Fitting a nanobody to a ribonuclease P protein

An arginine sits on a strand of the ribonuclease P protein component from Deferribacter, offering a binder a positive charge, hydrogen bond donors and a long side chain to lean against. The site around it was the target for this nanobody. All structures were computed, and so was every verdict on whether a mutation strengthened binding, weakened it or left it alone.

Target sequence: MKFTFKKYERIRKKKEFEHVFSSGRWLNSKYVDICYAFGQSRKAGFIVSKKISKKAVIRNKVKRKLREIYRLNKHSLPDNLQLIIVAKKGVDKLKYSDLENEIKTLFNYISDKID

Starting nanobody: QVQLVESGGGLVQSGDSLRLSCTASGRSISFYDMGWYRQAPGKRRELVADISTLGLLLYADSVKGRFTISRDNTKDTVYLQMNSLKPEDTAVYYCNASDKSLLKNYWGKGTQVTVSS

Folding the sequences together gives this model.
Amino acid sequence: MKFTFKKYERIRKKKEFEHVFSSGRWLNSKYVDICYAFGQSRKAGFIVSKKISKKAVIRNKVKRKLREIYRLNKHSLPDNLQLIIVAKKGVDKLKYSDLENEIKTLFNYISDKID
Amino acid sequence: QVQLVESGGGLVQSGDSLRLSCTASGRSISFYDMGWYRQAPGKRRELVADISTLGLLLYADSVKGRFTISRDNTKDTVYLQMNSLKPEDTAVYYCNASDKSLLKNYWGKGTQVTVSS
């Protein structure tokens, strides 16, 4: 079982984001929202807007936390799930463990549907 | 707590139509996103169709244009109209009620659909 997050697993192109947003289902939570859809392969994308912080250093730190949480927990999700995690206000002040627990709860809810 | 009972499954020939029903009791389906999932032997359960509390539709690519999900909140019933059935549609079909606020899924016991060639 590999915990890597390789280039082919990343949602990078504008069309890929638009596909998930237009065909997916939203889960709203306290510090993140998740949009997920089913496709051919495992993919993930992460959005941290300037509404979270005007400082790029802070936004990049949040994005790295989200990627790390996804990378370590992605095998709890179906192998054909495509998702986008969208950061919400306050996430930059949240402990990693609390952010991880919030995201894992959402992942468990999604995976129950397929299992 | 909601309880779900599926009906309408059976054995049909390729090209036939079937209509599945899922009747809820214990709580109104108006509180839930409602969906149909299916599981063939040796495969994981997969999404077939979902309809949100607001009527937003989601279909698996494999059934688009052939299957239609609908809900009737006054009868606490959700339907799956399955047209142009194929042997690949053979599976147990499960009704799902999803409470997004509690992050809980409720499932029926399933109804068998078998499509012969």
């Amino acid at each position: 079982m590999k915990f890597t997050f390789k280039k082919y697993e990343r949602i990078r192109k504008k069309k890929e984001f638009e596909h998930v947003f237009s065909s997916g289902r939203w889960l709203n939570s306290k510090y993140v929202d998740i949009c997920y859809a089913f496709g051919q392969s495992r993919k993930a994308g992460f959005i941290v807007s300037k509404k979270i912080s005007k400082k790029a250093v802070i936004r990049n730190k949040v994005k790295r936390k989200l990627r790390e949480i996804y990378r370590l927990n992605k095998h709890s999700l179906p192998d054909n799930l495509q998702l986008i995690i969208v950061a919400k206000k306050g996430v930059d002040k949240l402990k990693y463990s609390d952010l991880e627990n919030e995201i894992k709860t959402l992942f468990n809810y999604i995976s129950d549907k397929i299992d | 707590q909601v309880q779900l009972v599926e009906s309408g499954g059976g054995l049909v020939q390729s090209g036939d139509s079937l209509r599945l029903s899922c009747t809820a009791s214990g709580r109104s389906i108006s509180f839930y996103d409602m969906g149909w999932y299916r599981q063939a032997p040796g495969k994981r359960r997969e999404l077939v169709a979902d309809i949100s509390t607001l009527g937003l539709l989601l279909y698996a690519d494999s059934v688009k244009g052939r299957f239609t999900i609908s809900r009737d909140n006054t009868k606490d019933t959700v339907y799956l109209q399955m047209n142009s059935l194929k042997p690949e549609d053979t599976a147990v079909y499960y009704c799902n009620a999803s409470d997004k606020s509690l992050l809980k899924n409720y499932w029926g016991k399933g109804t068998q659909v078998t499509v012969s060639s």

Numbering runs sequentially along each chain, with no antibody scheme. The arginine, target R25, began in a salt bridge with binder D50 in CDR2, the second binding loop. The nanobody's CDR3 and framework met a target helix carrying Y109, D112, K113 and I114. Each trial was built on and compared with the reference, the best design up to that point.

Trial 1, S98→Q + N105→T in CDR3, ranked far lower than the starting design. Binder S98 had hydrogen bonded to target K113, and binder N105 to target D112, K113 and the backbone of Y109. The variant could not be placed with confidence. A longer glutamine and a branched threonine may have upset that network, but their effects could not be separated.

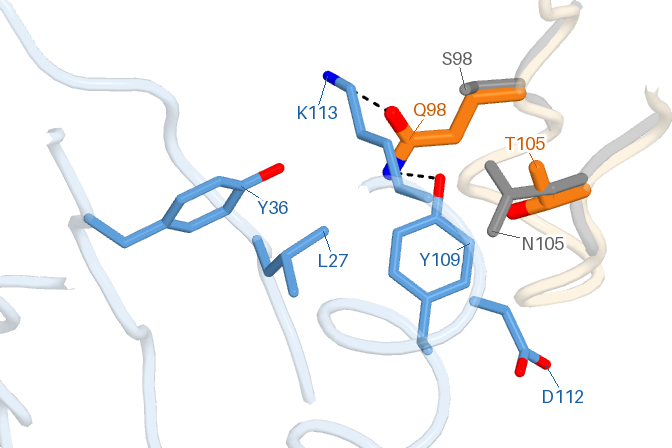
S98→Q + N105→T, with old side chains in gray, new ones in orange and target L27, Y36, Y109, D112 and K113 in blue. The close-ups each come from a single predicted structure, whose polar contacts are dashed; the discussion ignores those that don't recur across predictions.

Trial 2 combined D50→E + N105→R and was predicted to be very harmful. It lengthened the CDR2 acid paired with target R25 and put a large positive side chain in CDR3 beside target K113. Either could have spoiled the fit, and no reliable pose emerged to show how.

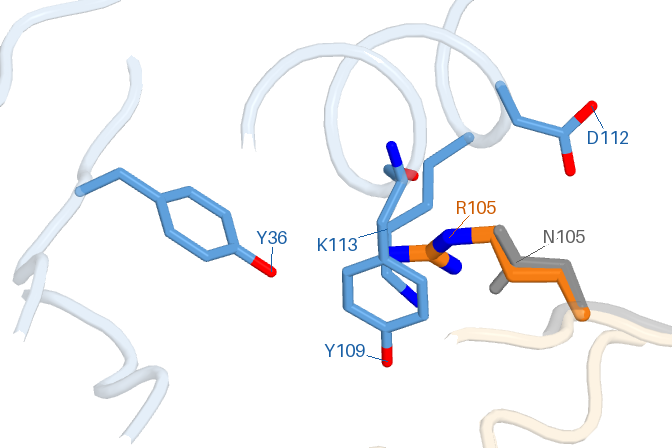
N105→R laid onto the earlier pose, near target Y36, Y109, D112 and K113.

In trial 3, D33→Y in CDR1 ranked about level with the reference. The aspartate had only grazed target R25, whereas the tyrosine rested against it. The added contact brought no predicted advantage, and the mutation was not kept.

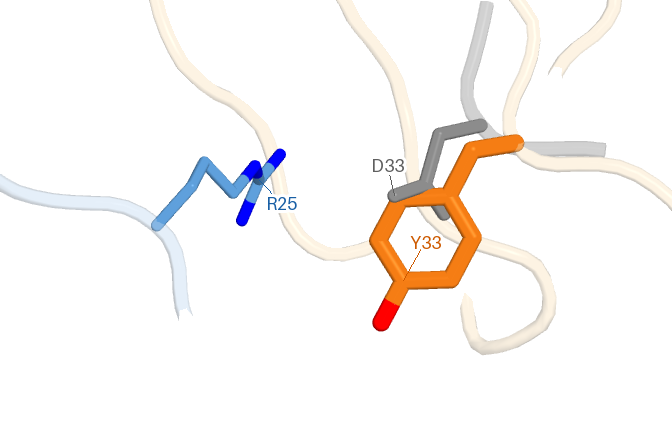
D33→Y beside target R25.

Trial 4, N96→K at the base of CDR3, was predicted to be harmless but no help. The asparagine had lain at the edge of target K113. The lysine found no stable partner and the nanobody took a different pose, so the tie said little about lysine in the original arrangement. The reference stayed.

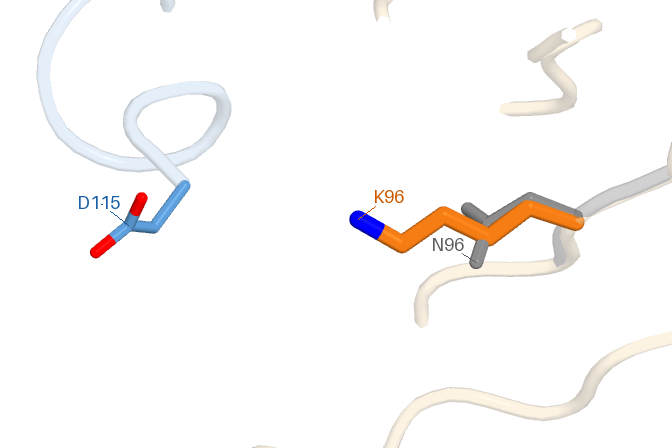
N96→K with target D115, the old binder laid onto the new pose.

With N105→I alone, trial 5 ranked lower. Isoleucine is close to asparagine in size, but its side chain cannot hydrogen bond to target Y109, D112 or K113, and the modelled complex became uncertain. This suggested that the polar amide mattered at this CDR3 position.

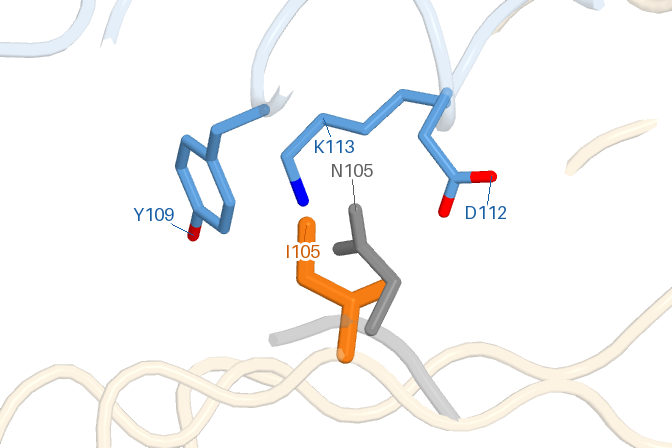
N105→I laid onto the earlier pose, near target Y109, D112 and K113.

Trial 6 made I51→W + D99→F, in CDR2 and CDR3, and ranked far lower. The original residues had scarcely reached target R25 and Y109, respectively, and the variant had no dependable pose. Lost contacts explained little here, although the bulky rings might have distorted the nanobody's own loops.

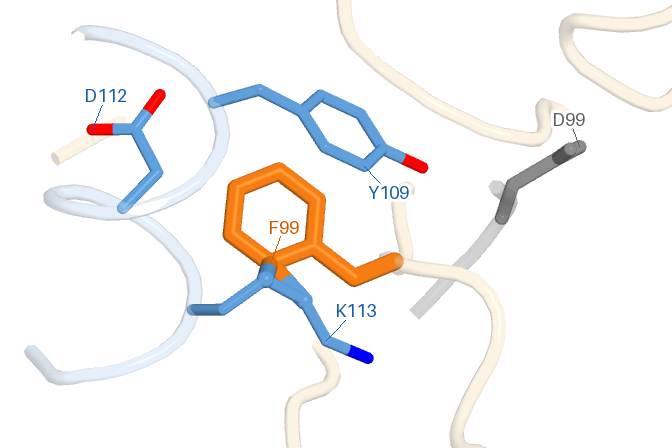
D99→F near target Y109, D112 and K113.

Trial 7, L56→N in CDR2, was predicted to be helpful. Both residues hydrogen bonded to target R25 through their own backbone, so the contacts did not explain the gain. A small polar side chain may simply have suited the charged surroundings better. This design became the reference.

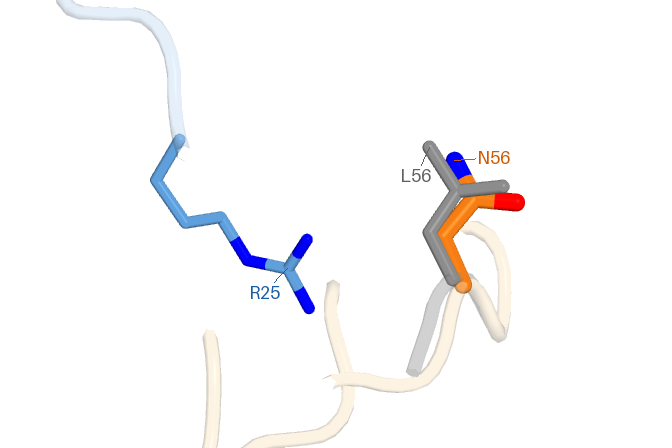
L56→N beside target R25.

Trial 8 added S52→N + L58→M, also in CDR2, and ranked higher. Binder N52 lay against target R25, which the serine had only brushed. Binder M58 kept the leucine's contact with R25 and also reached target F38, plausibly because flexible methionine settles well against aromatic rings. Elsewhere, binder N56 gained a hydrogen bond to target R25, as did framework D61 to target Q40. Both mutations were carried forward, with the credit undivided.

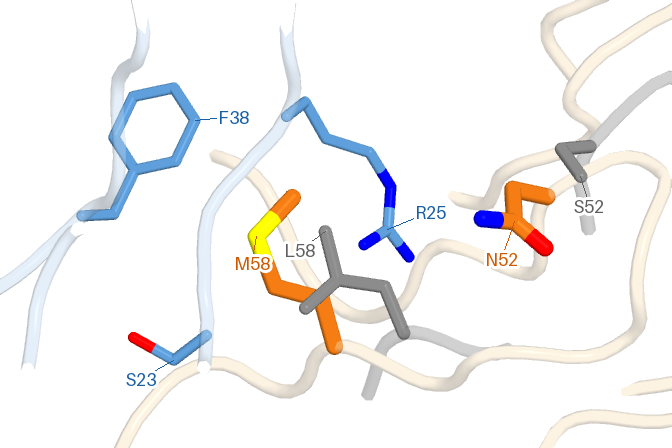
S52→N + L58→M with target S23, R25 and F38.

In trial 9, the CDR2 pair D50→E + L57→P ranked lower. Binder E50 kept the salt bridge to target R25 and added one to K113, while position 57 stayed marginal to the interface. Packing against the target helix grew, but binder N56 lost its recently gained hydrogen bond. Proline may have strained the loop, or glutamate may have been too long; the extra salt bridge did not secure a better result.

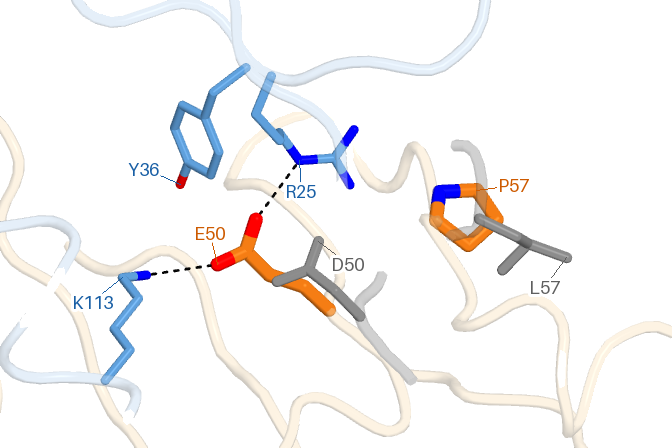
D50→E + L57→P with target R25, Y36 and K113.

Trial 10, N52→V + S98→H, was predicted to be very harmful. It replaced the CDR2 amide lying against target R25 and the CDR3 hydroxyl bonded to target K113, and no trustworthy pose resulted. Histidine may have been too large for the serine's place, though the valine could equally have been responsible.

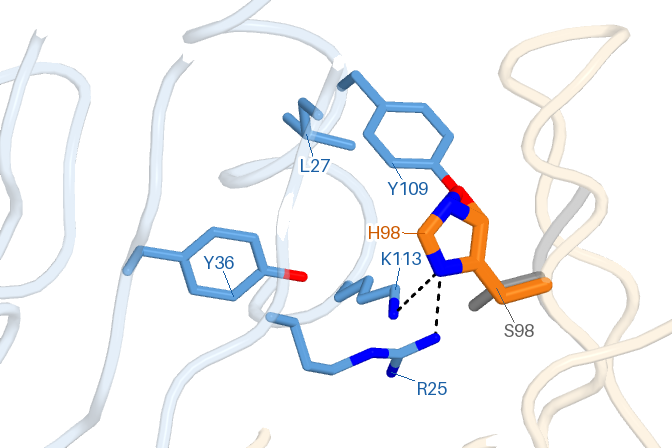
S98→H among target R25, L27, Y36, Y109 and K113.

Trial 11 put N96→W into CDR3 and ranked lower. Tryptophan pressed against target K113, which the asparagine had hardly met. Binder S98 and N105 both lost their hydrogen bonds to that lysine, with S98 turning to target Y109 and N105 merely packing against K113. Trading polar bonds for bulk appeared to be a poor exchange.

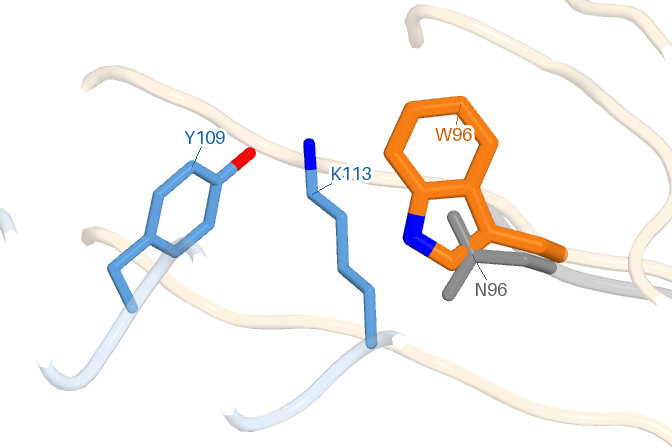
N96→W with target Y109 and K113.

Trial 12, M58→H + L103→M, ranked far below the reference. In CDR3, methionine preserved the leucine's contacts with target L106 and Y109. In CDR2, histidine stayed against target R25 and bonded to the backbone of G24, but gave up F38. Binder N56 and D61 lost their hydrogen bonds to target R25 and Q40, although binder N96 gained one to K113. The losses pointed toward position 58, without clearing the other mutation.

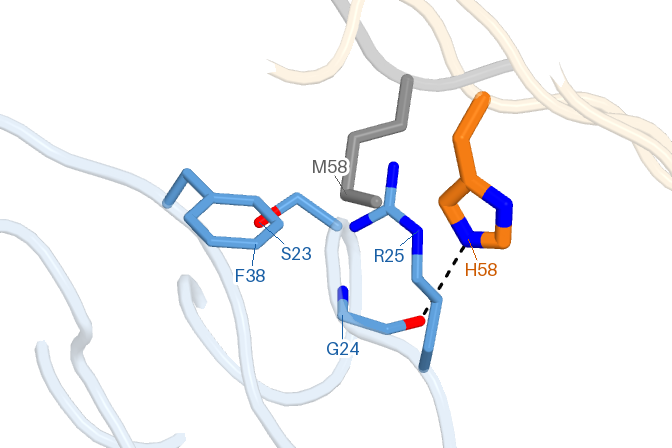
M58→H with target S23, G24, R25 and F38.

Trial 13, K100→N in CDR3, ranked far higher. The lysine had hydrogen bonded to the backbone of target W26. Asparagine bonded to target Y109 instead and kept the packing on L27. Farther away, binder D33 formed a salt bridge with target R25, and binder M58 reached target A37. A shorter, neutral side chain may have let the nanobody seat better on a site bearing positive charges. This became the reference.

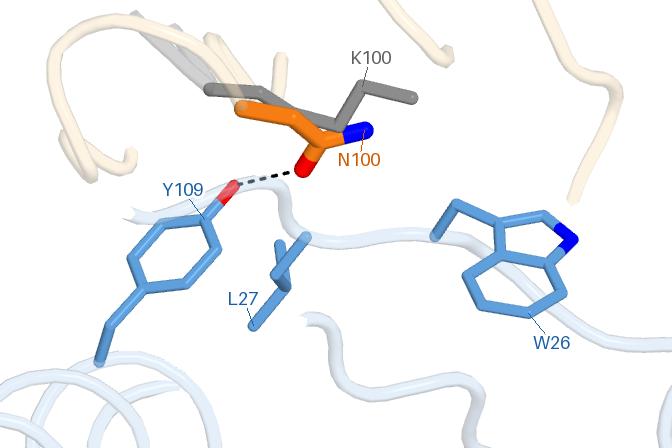
K100→N with target W26, L27 and Y109.

In trial 14, D99→E in CDR3 left the ranking essentially unchanged. Either acid only skimmed target Y109. A salt bridge appeared between framework R44 and target D115 without a clear predicted benefit, and the mutation was not adopted.

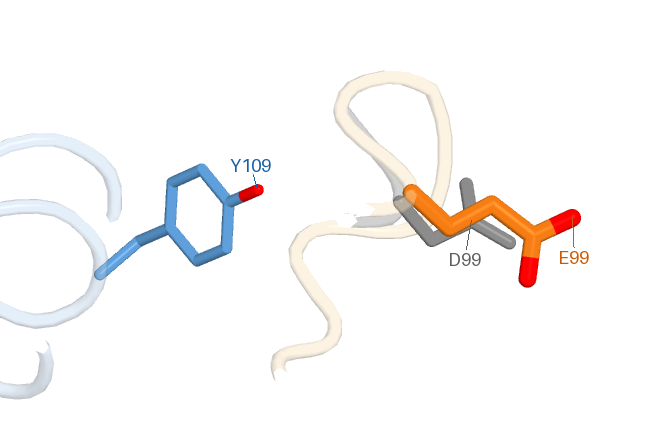
D99→E beside target Y109.

Trial 15, K104→V in the same loop, was predicted to be harmless, with no gain. Lysine and valine alike made only glancing contact with target Y109, which probably explained why such different chemistry mattered so little. The reference was retained.

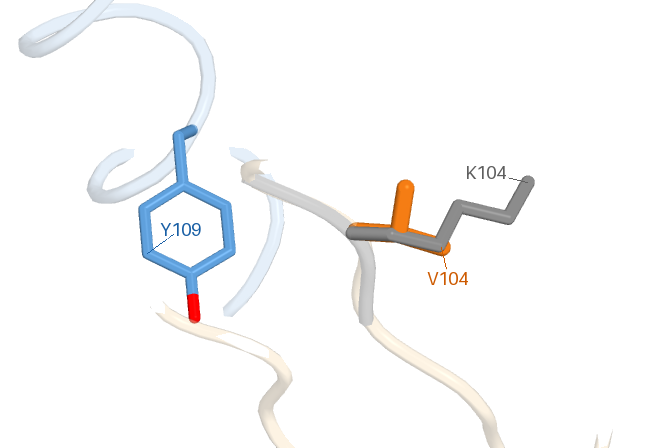
K104→V beside target Y109.

Trial 16 introduced D99→A + N100→G in CDR3 and ranked lower. Position 99 remained peripheral, but glycine lost the asparagine's hydrogen bond to target Y109 and its packing on L27. That loss seemed the likelier cause, though neither mutation was tested alone.

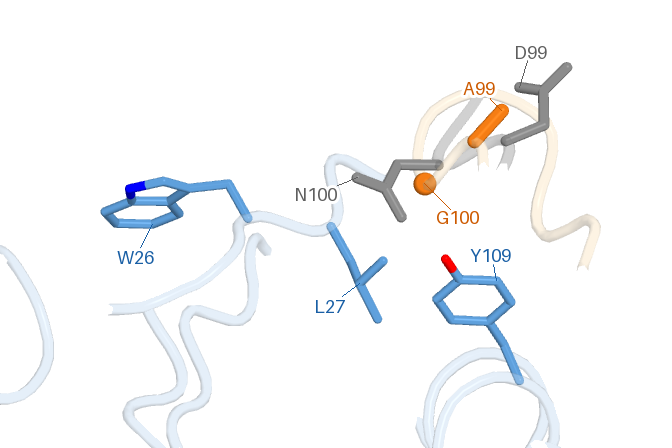
D99→A + N100→G with target W26, L27 and Y109.

Trial 17, N52→K in CDR2, was predicted to be very harmful. Lysine still lay against target R25, now setting like charges side by side. The backbone of binder D50 lost a hydrogen bond to R25, binder M58 left target A37, and binder D61 lost its bond to target Q40. Repulsion plausibly shifted this side of the interface.

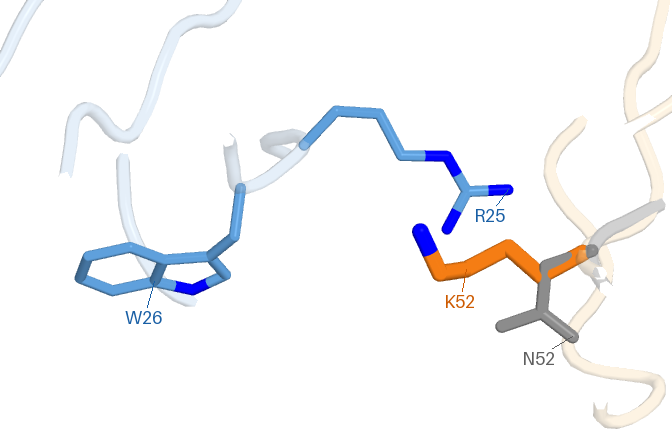
N52→K with target R25 and W26, the old binder laid onto the new pose.

The best design was the one from trial 13, carrying S52→N + L56→N + L58→M + K100→N. It ranked far higher than the start, and its interface was predicted with confidence.

Final nanobody: QVQLVESGGGLVQSGDSLRLSCTASGRSISFYDMGWYRQAPGKRRELVADINTLGNLMYADSVKGRFTISRDNTKDTVYLQMNSLKPEDTAVYYCNASDNSLLKNYWGKGTQVTVSS

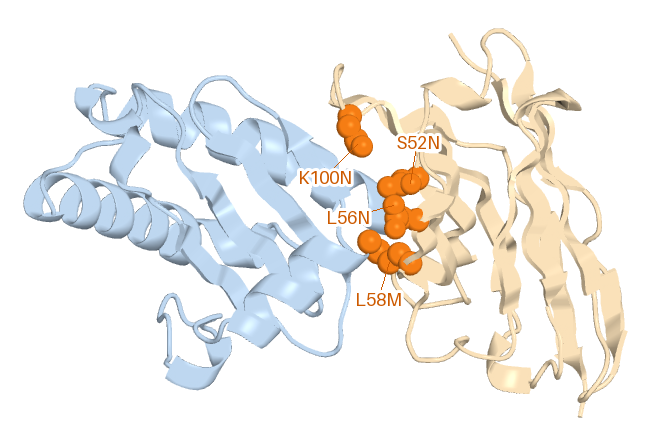
The final complex, with the target in pale blue, the binder in pale orange and side chains that differ from the start as orange spheres.

Around target R25, the predictions favored acidic and neutral polar binder residues: D33 and D50 for salt bridges, with asparagines at 52 and 56. Nearby they favored hydrophobic packing on target F38 from binder L47 and M58, although M58 and N52 only showed their benefit together. Binder D61 extended this edge to target Q40.

Along the target helix, the favored design used compact hydrogen bonding side chains: binder S98 for target K113, N100 for Y109, and N105 for D112, K113 and the Y109 backbone. Binder L103 covered target L106 and Y109, while framework Y37, R44, R45 and W107, never varied, met the helix end. Binder positions 99 and 104 tolerated the single mutations tried. The predictions argued against a positive charge at 52, a bulky ring at 96 and a hydrophobic replacement at 105, and, on the weaker evidence of paired mutations, against enlarging S98 or removing the side chain at 100.